User: The target is the MobA/VirD2-like nuclease domain-containing protein from Enterobacterales: MKGMQKIKRGKSFAGVAQYALKPGAHHKCDPVVIGGNMLGDSALELVAEFDRSKQLRPDVQKPIWHNSLRLPQGESLTNEQWKRIADDYMKRMGFGDTHLRCYVLHDDQAGQHIHIIVVV

The starting binder is a nanobody: QVQLVESGGGLVQAGGTLKLSCAASGSIDGIFSMAWYRQAPGKQRELVASILSNGRTNYADSVKGRFTISKDNAENTLYLRMNSLKPEDTAVYYCKALEILGYDIASYWGQGTQVTVSS

Predicted starting complex, target first:
């Protein structure tokens, strides 16, 4: 499957969200949530939101899917363009509208990329 | 590789209409987004309109209600219908396509077509 990174099974949502939202020495600006169907704008808020959703069905294990897409160096997209691209990507990968997801934009020395985090 | 060729530019009076075309050829099956950008002299290139493979569109505020992006999938041709043209629409218009290649997004550009709107 083009554009897909290895599924990171066995990782916690907290671990993946903290990784994606961690400020880095190479970032031009802090990572930012630019889309998805979750309300949180920080790792802490996203984790709380995930935990609330898990309480509805605590007997169901929900694995985490994580992928990223990188734009060529020297190019940029608006947040709206990135959101629309990520939404289309989710549909092409077969994820339904009810799978929790968030899109985290990174802008580093190599250019822009997004992390797409999905609760399966 | 993807090749993009624009046409349909020219000189038009303010209030006029133009239709730009962008013919896409080559390995185009992986294209998931196409767009029109424009660059006026001394300015940075800016997004005008975009369309996803599922038909969803997006427009810059400056052109909403005046411009319409569309794609003919049978002819692999992207269009921009420009109505109510203003002198500030004068620019070179570029076609862009995006493709996912593994973990990267590949970007392809046409050579551009000049649009000049006289007052």

Where is the site?

Advisor: It spans the target's helical stretch from Glu80 to Arg92, the strand from Asn67 to Arg70, the loop between them and nearby Lys6. Numbering runs sequentially along each chain, without an antibody scheme. All structures and binding changes here are computed predictions, not observations.

User: What does Leu52Val/Leu98Val/Ile105Leu do to the nanobody?

Advisor: Position 52 is in CDR2 and the others in CDR3, but their contacts are unknown because the starting design has no reliable placement. The predicted effect is negative. The variant cannot be placed either, so no contact explains it.

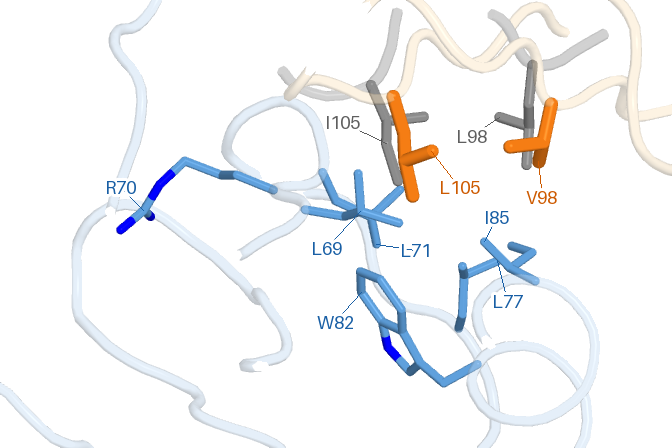
Ile105Leu and Leu98Val near target Leu69, Leu71 and Trp82, with old side chains gray, new ones orange and target residues blue. In every panel, a dashed line is a polar contact in that particular model; only those that persist from model to model count as bonds in the text.

User: And Ile100Val/Ser107Tyr?

Advisor: Neither CDR3 residue has known partners in the starting design. The modelled interface deteriorates, and with the pose still unresolved, the cause is unclear.

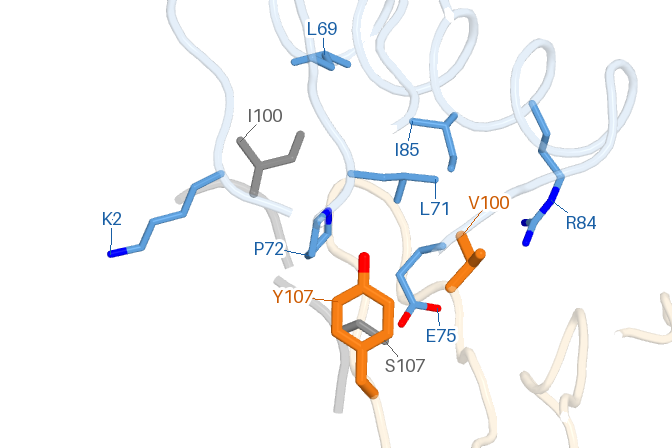
Ser107Tyr and Ile100Val with target Leu69, Pro72, Glu75 and Ile85.

User: What about Ile100Tyr/Ile105Gln?

Advisor: These CDR3 isoleucines also lack assigned contacts. The pair is predicted to be harmful. Both replacements add polarity, but without a dependable pose that is no explanation, and the starting design stays.

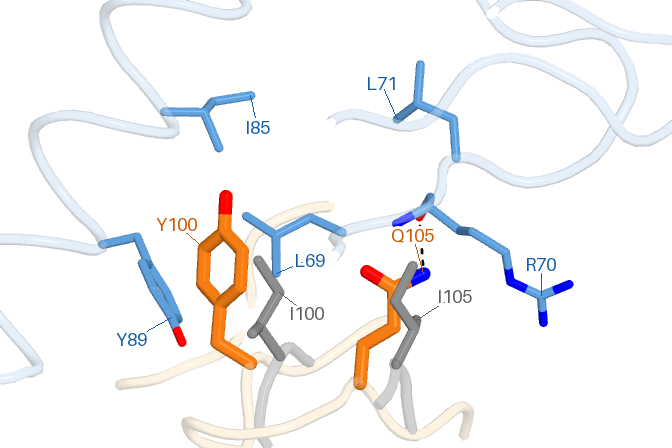
Ile105Gln and Ile100Tyr near target Leu69, Leu71 and Tyr89, with the old binder overlaid on the new pose.

User: How does Ser33Leu/Ser53Arg fare?

Advisor: The serines lie in CDR1 and CDR2, their partners unknown. The modelled interface improves, making this the best design so far. A credible pose appears, with Arg53 forming a salt bridge to target Asp88 and lying against target Arg92 despite their like charges. Leu33 makes no consistent contact, so the arginine is the likelier contributor, though neither is tested alone.

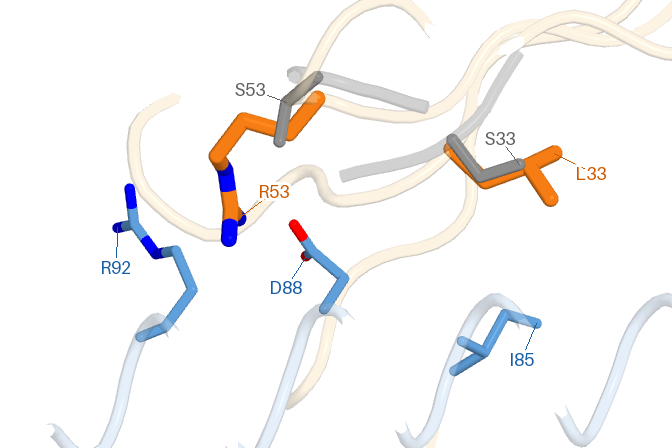
Ser53Arg and Ser33Leu with target Ile85, Asp88 and Arg92.

User: From there, Leu33Ile/Arg53Lys/Ile105Tyr?

Advisor: Leu33 has no regular partner, and Arg53 pairs with target Asp88. Ile105 nestles among target Leu69, Arg70, Leu71, Pro72 and Trp82, with a backbone hydrogen bond to Arg70. The predicted effect is strongly negative, and the pose becomes uncertain. Tyrosine may crowd that hydrophobic patch, or lysine may substitute poorly for arginine's broad charged group.

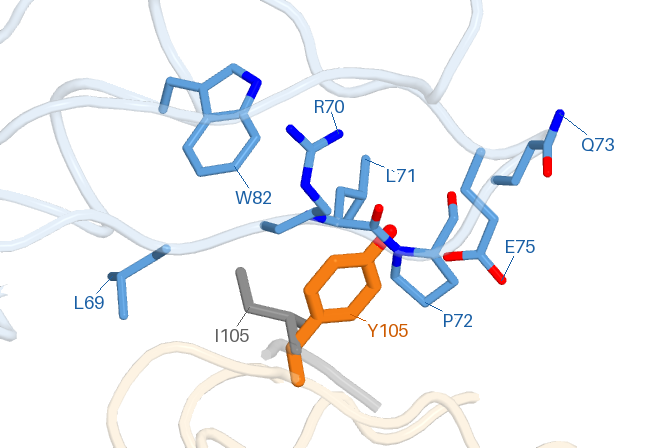
Ile105Tyr overlaid on the earlier pose, near target Leu69, Leu71 and Trp82.

User: What happens with Phe32Asp/Leu52Tyr/Tyr103Ser?

Advisor: Phe32 in CDR1 touches target Ile85, and Leu52 touches target Arg84 and Ile85. Tyr103 in CDR3 rests on target Lys6 and Asn67 and bonds backbone to backbone with Arg70. The modelled interface improves greatly, and all three replacements carry forward.

Asp32 forms a salt bridge with target Arg92, although Asp88 is close. Tyr52 extends its packing to target Gln81, and Ser103 keeps the backbone bond. Binder Leu33 and Tyr37 also reach target Gln81, and Leu98 meets target Leu71. Charge pairing and broader coverage of the helix plausibly contribute together.

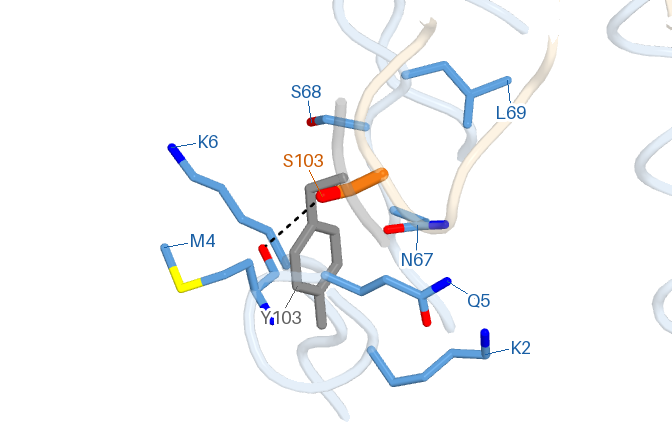
Tyr103Ser with target Lys6, Asn67 and Ser68.

User: And Ser50Asn/Tyr52Arg/Gly102Lys?

Advisor: Ser50 in CDR2 hydrogen-bonds to target Gln81, Tyr52 covers target Gln81, Arg84 and Ile85, and Gly102 in CDR3 grazes target Leu69 and Tyr89. This set is predicted to be very harmful, leaving no trustworthy pose. Arg52 could repel target Arg84, and lysine may not fit where glycine does.

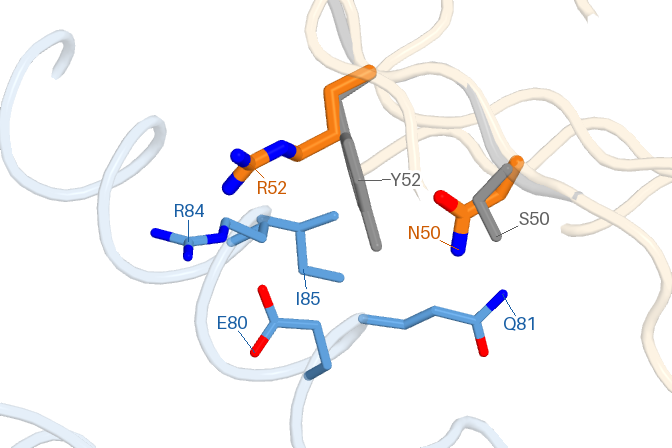
Tyr52Arg and Ser50Asn overlaid on the earlier pose, near target Gln81, Arg84 and Ile85.

User: What about Asp32Glu/Leu33Ser/Tyr52Leu?

Advisor: Asp32 pairs with target Arg92, while Leu33 and Tyr52 both touch target Gln81. The modelled interface deteriorates sharply. Glu32 keeps the salt bridge and adds packing on target Ile85 and Asp88, but Ser33 has no lasting contact and Leu52 reaches only target Arg84. Binder Ser50 and Leu98 lose contacts too. Reduced coverage of the helix is a likely cause.

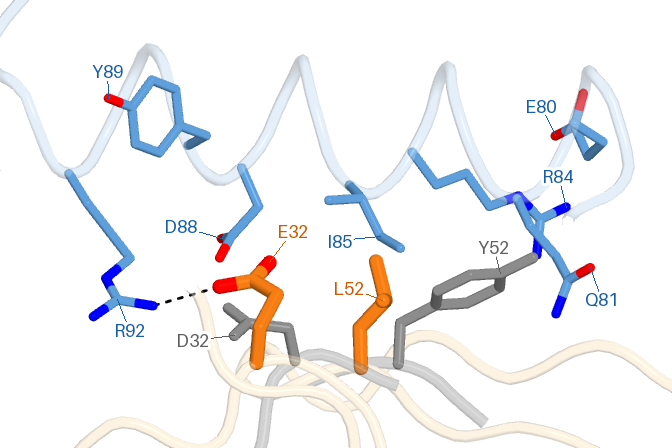
Asp32Glu and Tyr52Leu with target Arg84, Ile85, Asp88 and Arg92.

User: How about Leu33Glu/Asn58Asp/Ser107Ala?

Advisor: Leu33 leans on target Gln81, and Asn58 in CDR2 skims target Glu80. Ser107 touches target Pro72 and hydrogen-bonds to Glu75. The predicted effect is positive, and this becomes the best design so far.

Glu33 hydrogen-bonds to target Gln81 and touches Ile85. Asp58 forms a salt bridge with target Arg84, despite nearby Glu80, while Ala107 simply rests on target Glu75. The new polar pairings may outweigh the lost hydrogen bonds of binder Ser50 and Ser107.

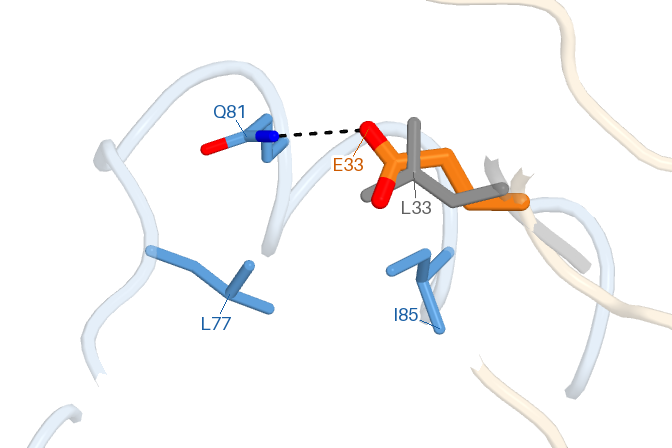
Leu33Glu with target Leu77, Gln81 and Ile85.

User: Then Asp32Asn/Asp58Ser/Leu98Glu?

Advisor: The aspartates pair with target Arg92 and Arg84, and Leu98 now sits against target Leu77. The predicted effect is severely negative, with no clear placement. Removing both charges while putting a carboxylate beside a leucine could account for it.

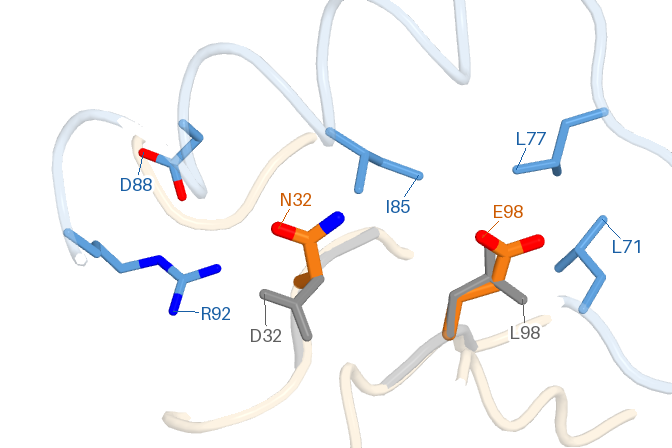
Leu98Glu and Asp32Asn overlaid on the earlier pose, near target Leu77, Asp88 and Arg92.

User: What does Asp58Tyr/Ser103Tyr/Ile105Trp do?

Advisor: Asp58 pairs with target Arg84. Ser103 and Ile105 bond to target Arg70's backbone, and Ile105 also fits against Leu69, Leu71 and Trp82. The modelled interface deteriorates badly and the pose is unresolved. Tyr103 is compatible with an earlier pose, so the missing charge or the bulky tryptophan seems more suspect.

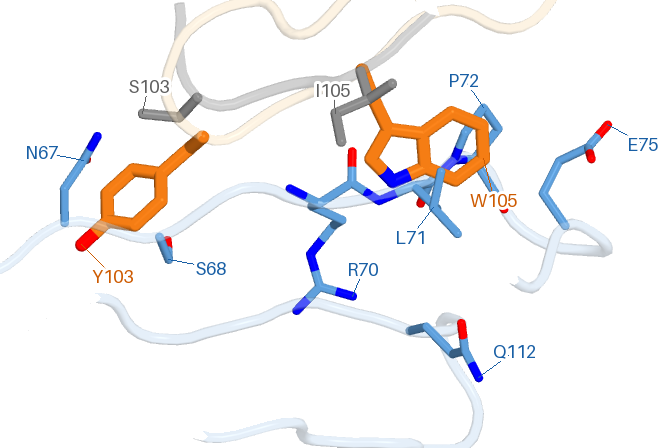
Ile105Trp and Ser103Tyr overlaid on the earlier pose, near target Asn67, Arg70 and Leu71.

User: And Arg56Pro/Ser103Asn?

Advisor: Arg56 in CDR2 lies against the like-charged target Arg84, and Ser103 contributes its backbone bond. The pair is predicted to be harmless but no better, so it is not kept. Pro56 only brushes target Arg84. Asn103 retains the backbone bond and adds hydrogen bonds to target Lys6, Asn67 and Ser68. Such bonds may gain little when they merely replace bonds to water.

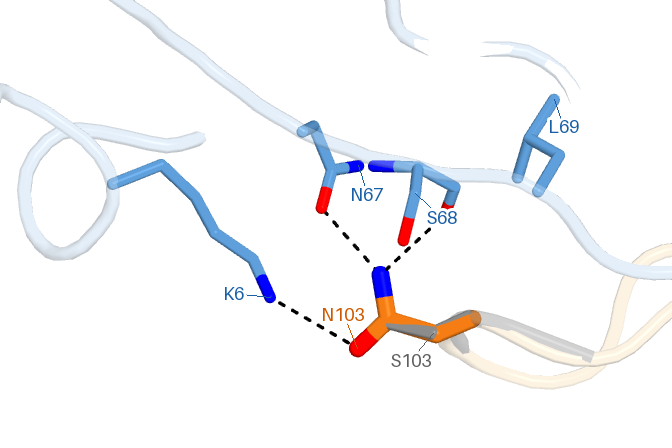
Ser103Asn with target Lys6, Asn67 and Ser68.

User: What about Glu33Gln/Arg53Thr?

Advisor: Glu33 contacts target Gln81 and Ile85, and Arg53 rests on target Arg92. These replacements are predicted to be highly harmful, and no reliable pose remains. Glutamine can still hydrogen-bond, so losing the long arginine is a plausible cause, though unproven.

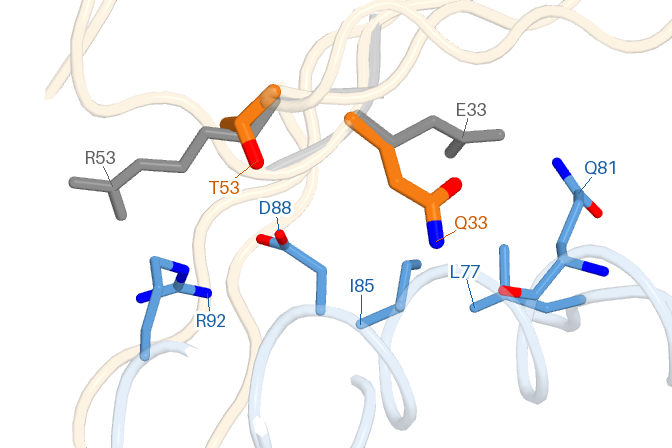
Glu33Gln and Arg53Thr overlaid on the earlier pose, near target Gln81, Asp88 and Arg92.

User: How does Asp58Asn/Asp104Phe/Ile105Pro turn out?

Advisor: Asp58 pairs with target Arg84, Asp104 in CDR3 hardly reaches target Arg70, and Ile105 occupies the patch by target Trp82. The modelled interface deteriorates substantially. Asn58 trades the salt bridge for a hydrogen bond, Phe104 finds no stable partner, and Pro105 touches only target Pro72. Proline lacks a backbone NH, which may explain the lost bond to target Arg70. New packing by binder Leu98 and Ile100 on target Leu71 apparently cannot compensate.

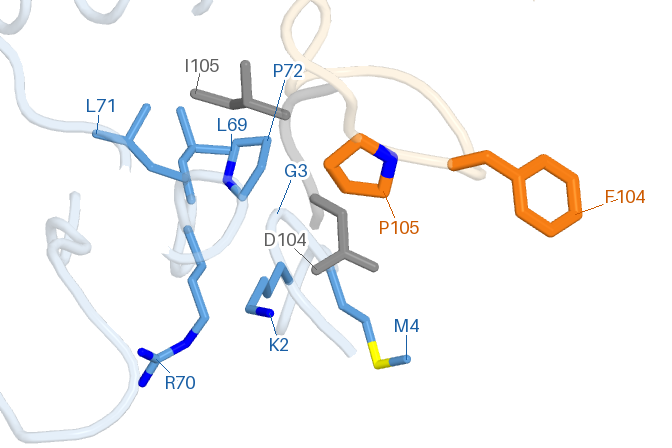
Ile105Pro and Asp104Phe with target Arg70, Leu71 and Pro72.

User: And Tyr52Asp/Gly102Asn?

Advisor: Tyr52 lies across target Arg84 and Ile85, while Gly102 just reaches target Leu69. The predicted effect is negative by a wide margin. Asp52 scarcely meets target Arg84 and forms no salt bridge, and Asn102 makes only glancing contacts. Despite new hydrogen bonds from binder Asn54 and Thr57, the helix probably needs the ring's packing.

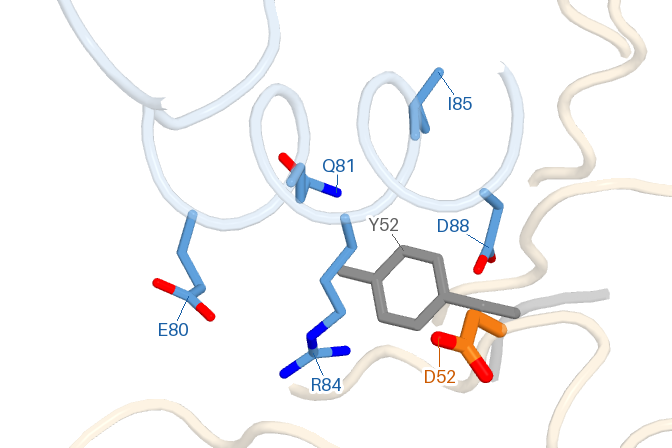
Tyr52Asp with target Gln81, Arg84 and Ile85.

User: What of Asp32Glu/Asp58Tyr/Leu98Lys?

Advisor: The aspartates engage target Arg92 and Arg84, and Leu98 touches target Leu77. The combination is predicted to be very harmful, with no convincing pose. Glu32 can keep its salt bridge, as seen earlier, so the neutral Tyr58 or the charged Lys98 may matter more.

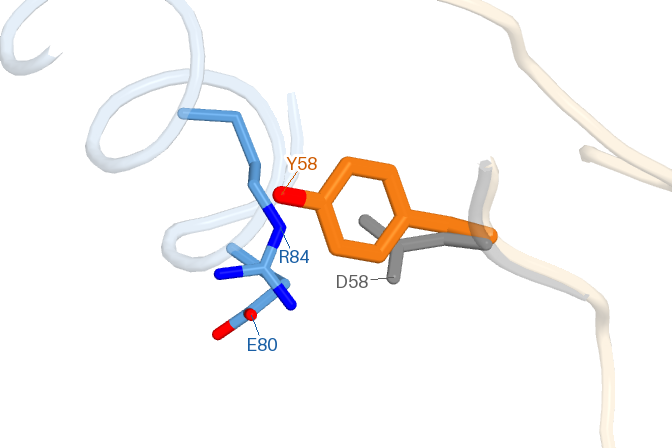
Asp58Tyr overlaid on the earlier pose, near target Glu80 and Arg84.

User: How about Gly30Ser/Glu33Ser/Asn54Ser?

Advisor: Gly30 in CDR1 has no consistent partner, Glu33 contacts target Gln81 and Ile85, and Asn54 in CDR2 grazes target Asp88. The modelled interface is essentially unchanged, and the variant is not adopted. Ser30 remains unengaged, and Ser33 touches only target Ile85. Ser54 and the backbone of Arg53 hydrogen-bond to target Asp88, perhaps offsetting the lost Gln81 bond.

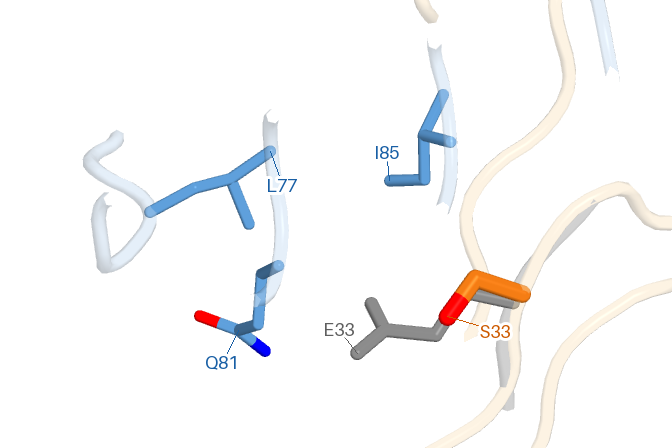
Glu33Ser with target Leu77, Gln81 and Ile85.

User: And Tyr52Phe/Asn54Ser?

Advisor: Tyr52 covers target Arg84 and Ile85, and Asn54 is at the edge of target Asp88. The predicted effect is neutral, so neither replacement is kept. Phe52 contacts target Gln81, Arg84 and Ile85, suggesting that the ring matters more than the hydroxyl. Ser54 again bonds to target Asp88 without a net gain.

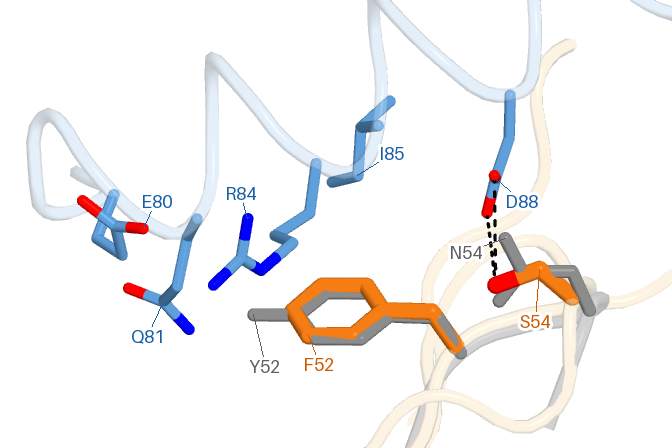
Tyr52Phe and Asn54Ser with target Gln81, Arg84, Ile85 and Asp88.

User: Which design is best overall?

Advisor: The one carrying Phe32Asp/Ser33Glu/Leu52Tyr/Ser53Arg/Asn58Asp/Tyr103Ser/Ser107Ala, whose modelled interface is confident and much improved over the start: QVQLVESGGGLVQAGGTLKLSCAASGSIDGIDEMAWYRQAPGKQRELVASIYRNGRTDYADSVKGRFTISKDNAENTLYLRMNSLKPEDTAVYYCKALEILGSDIAAYWGQGTQVTVSS

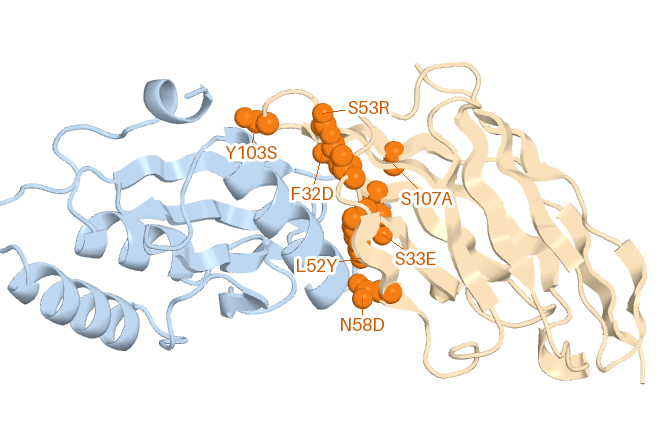
The final complex, with the target pale blue, the binder pale orange and side chains that differ from the start as orange spheres.

User: What does this target want from a binder?

Advisor: Along the helix, the predictions favor acidic residues at binder positions 32 and 58, facing target Arg92 and Arg84, an aromatic ring at 52 over target Arg84 and Ile85, and arginine at 53. Binder Glu33, Tyr37 and Leu47 surround target Gln81, although position 33 allows some variation.

In CDR3, they favor hydrophobic side chains: Leu98 against target Leu77, Ile100 against target Leu69 and Tyr89, and Ile105 against target Leu69, Leu71 and Trp82. Positions 103 and 105 supply backbone bonds to target Arg70, while binder Lys96, Ala107 and Trp109 engage target Glu75. Serine or asparagine suits 103.

They disfavor removing the acids at 32 and 58, charge at 52 or 98, larger residues at 102, and bulky rings or proline at 105. Because replacements always come in groups, each of these preferences is an inference.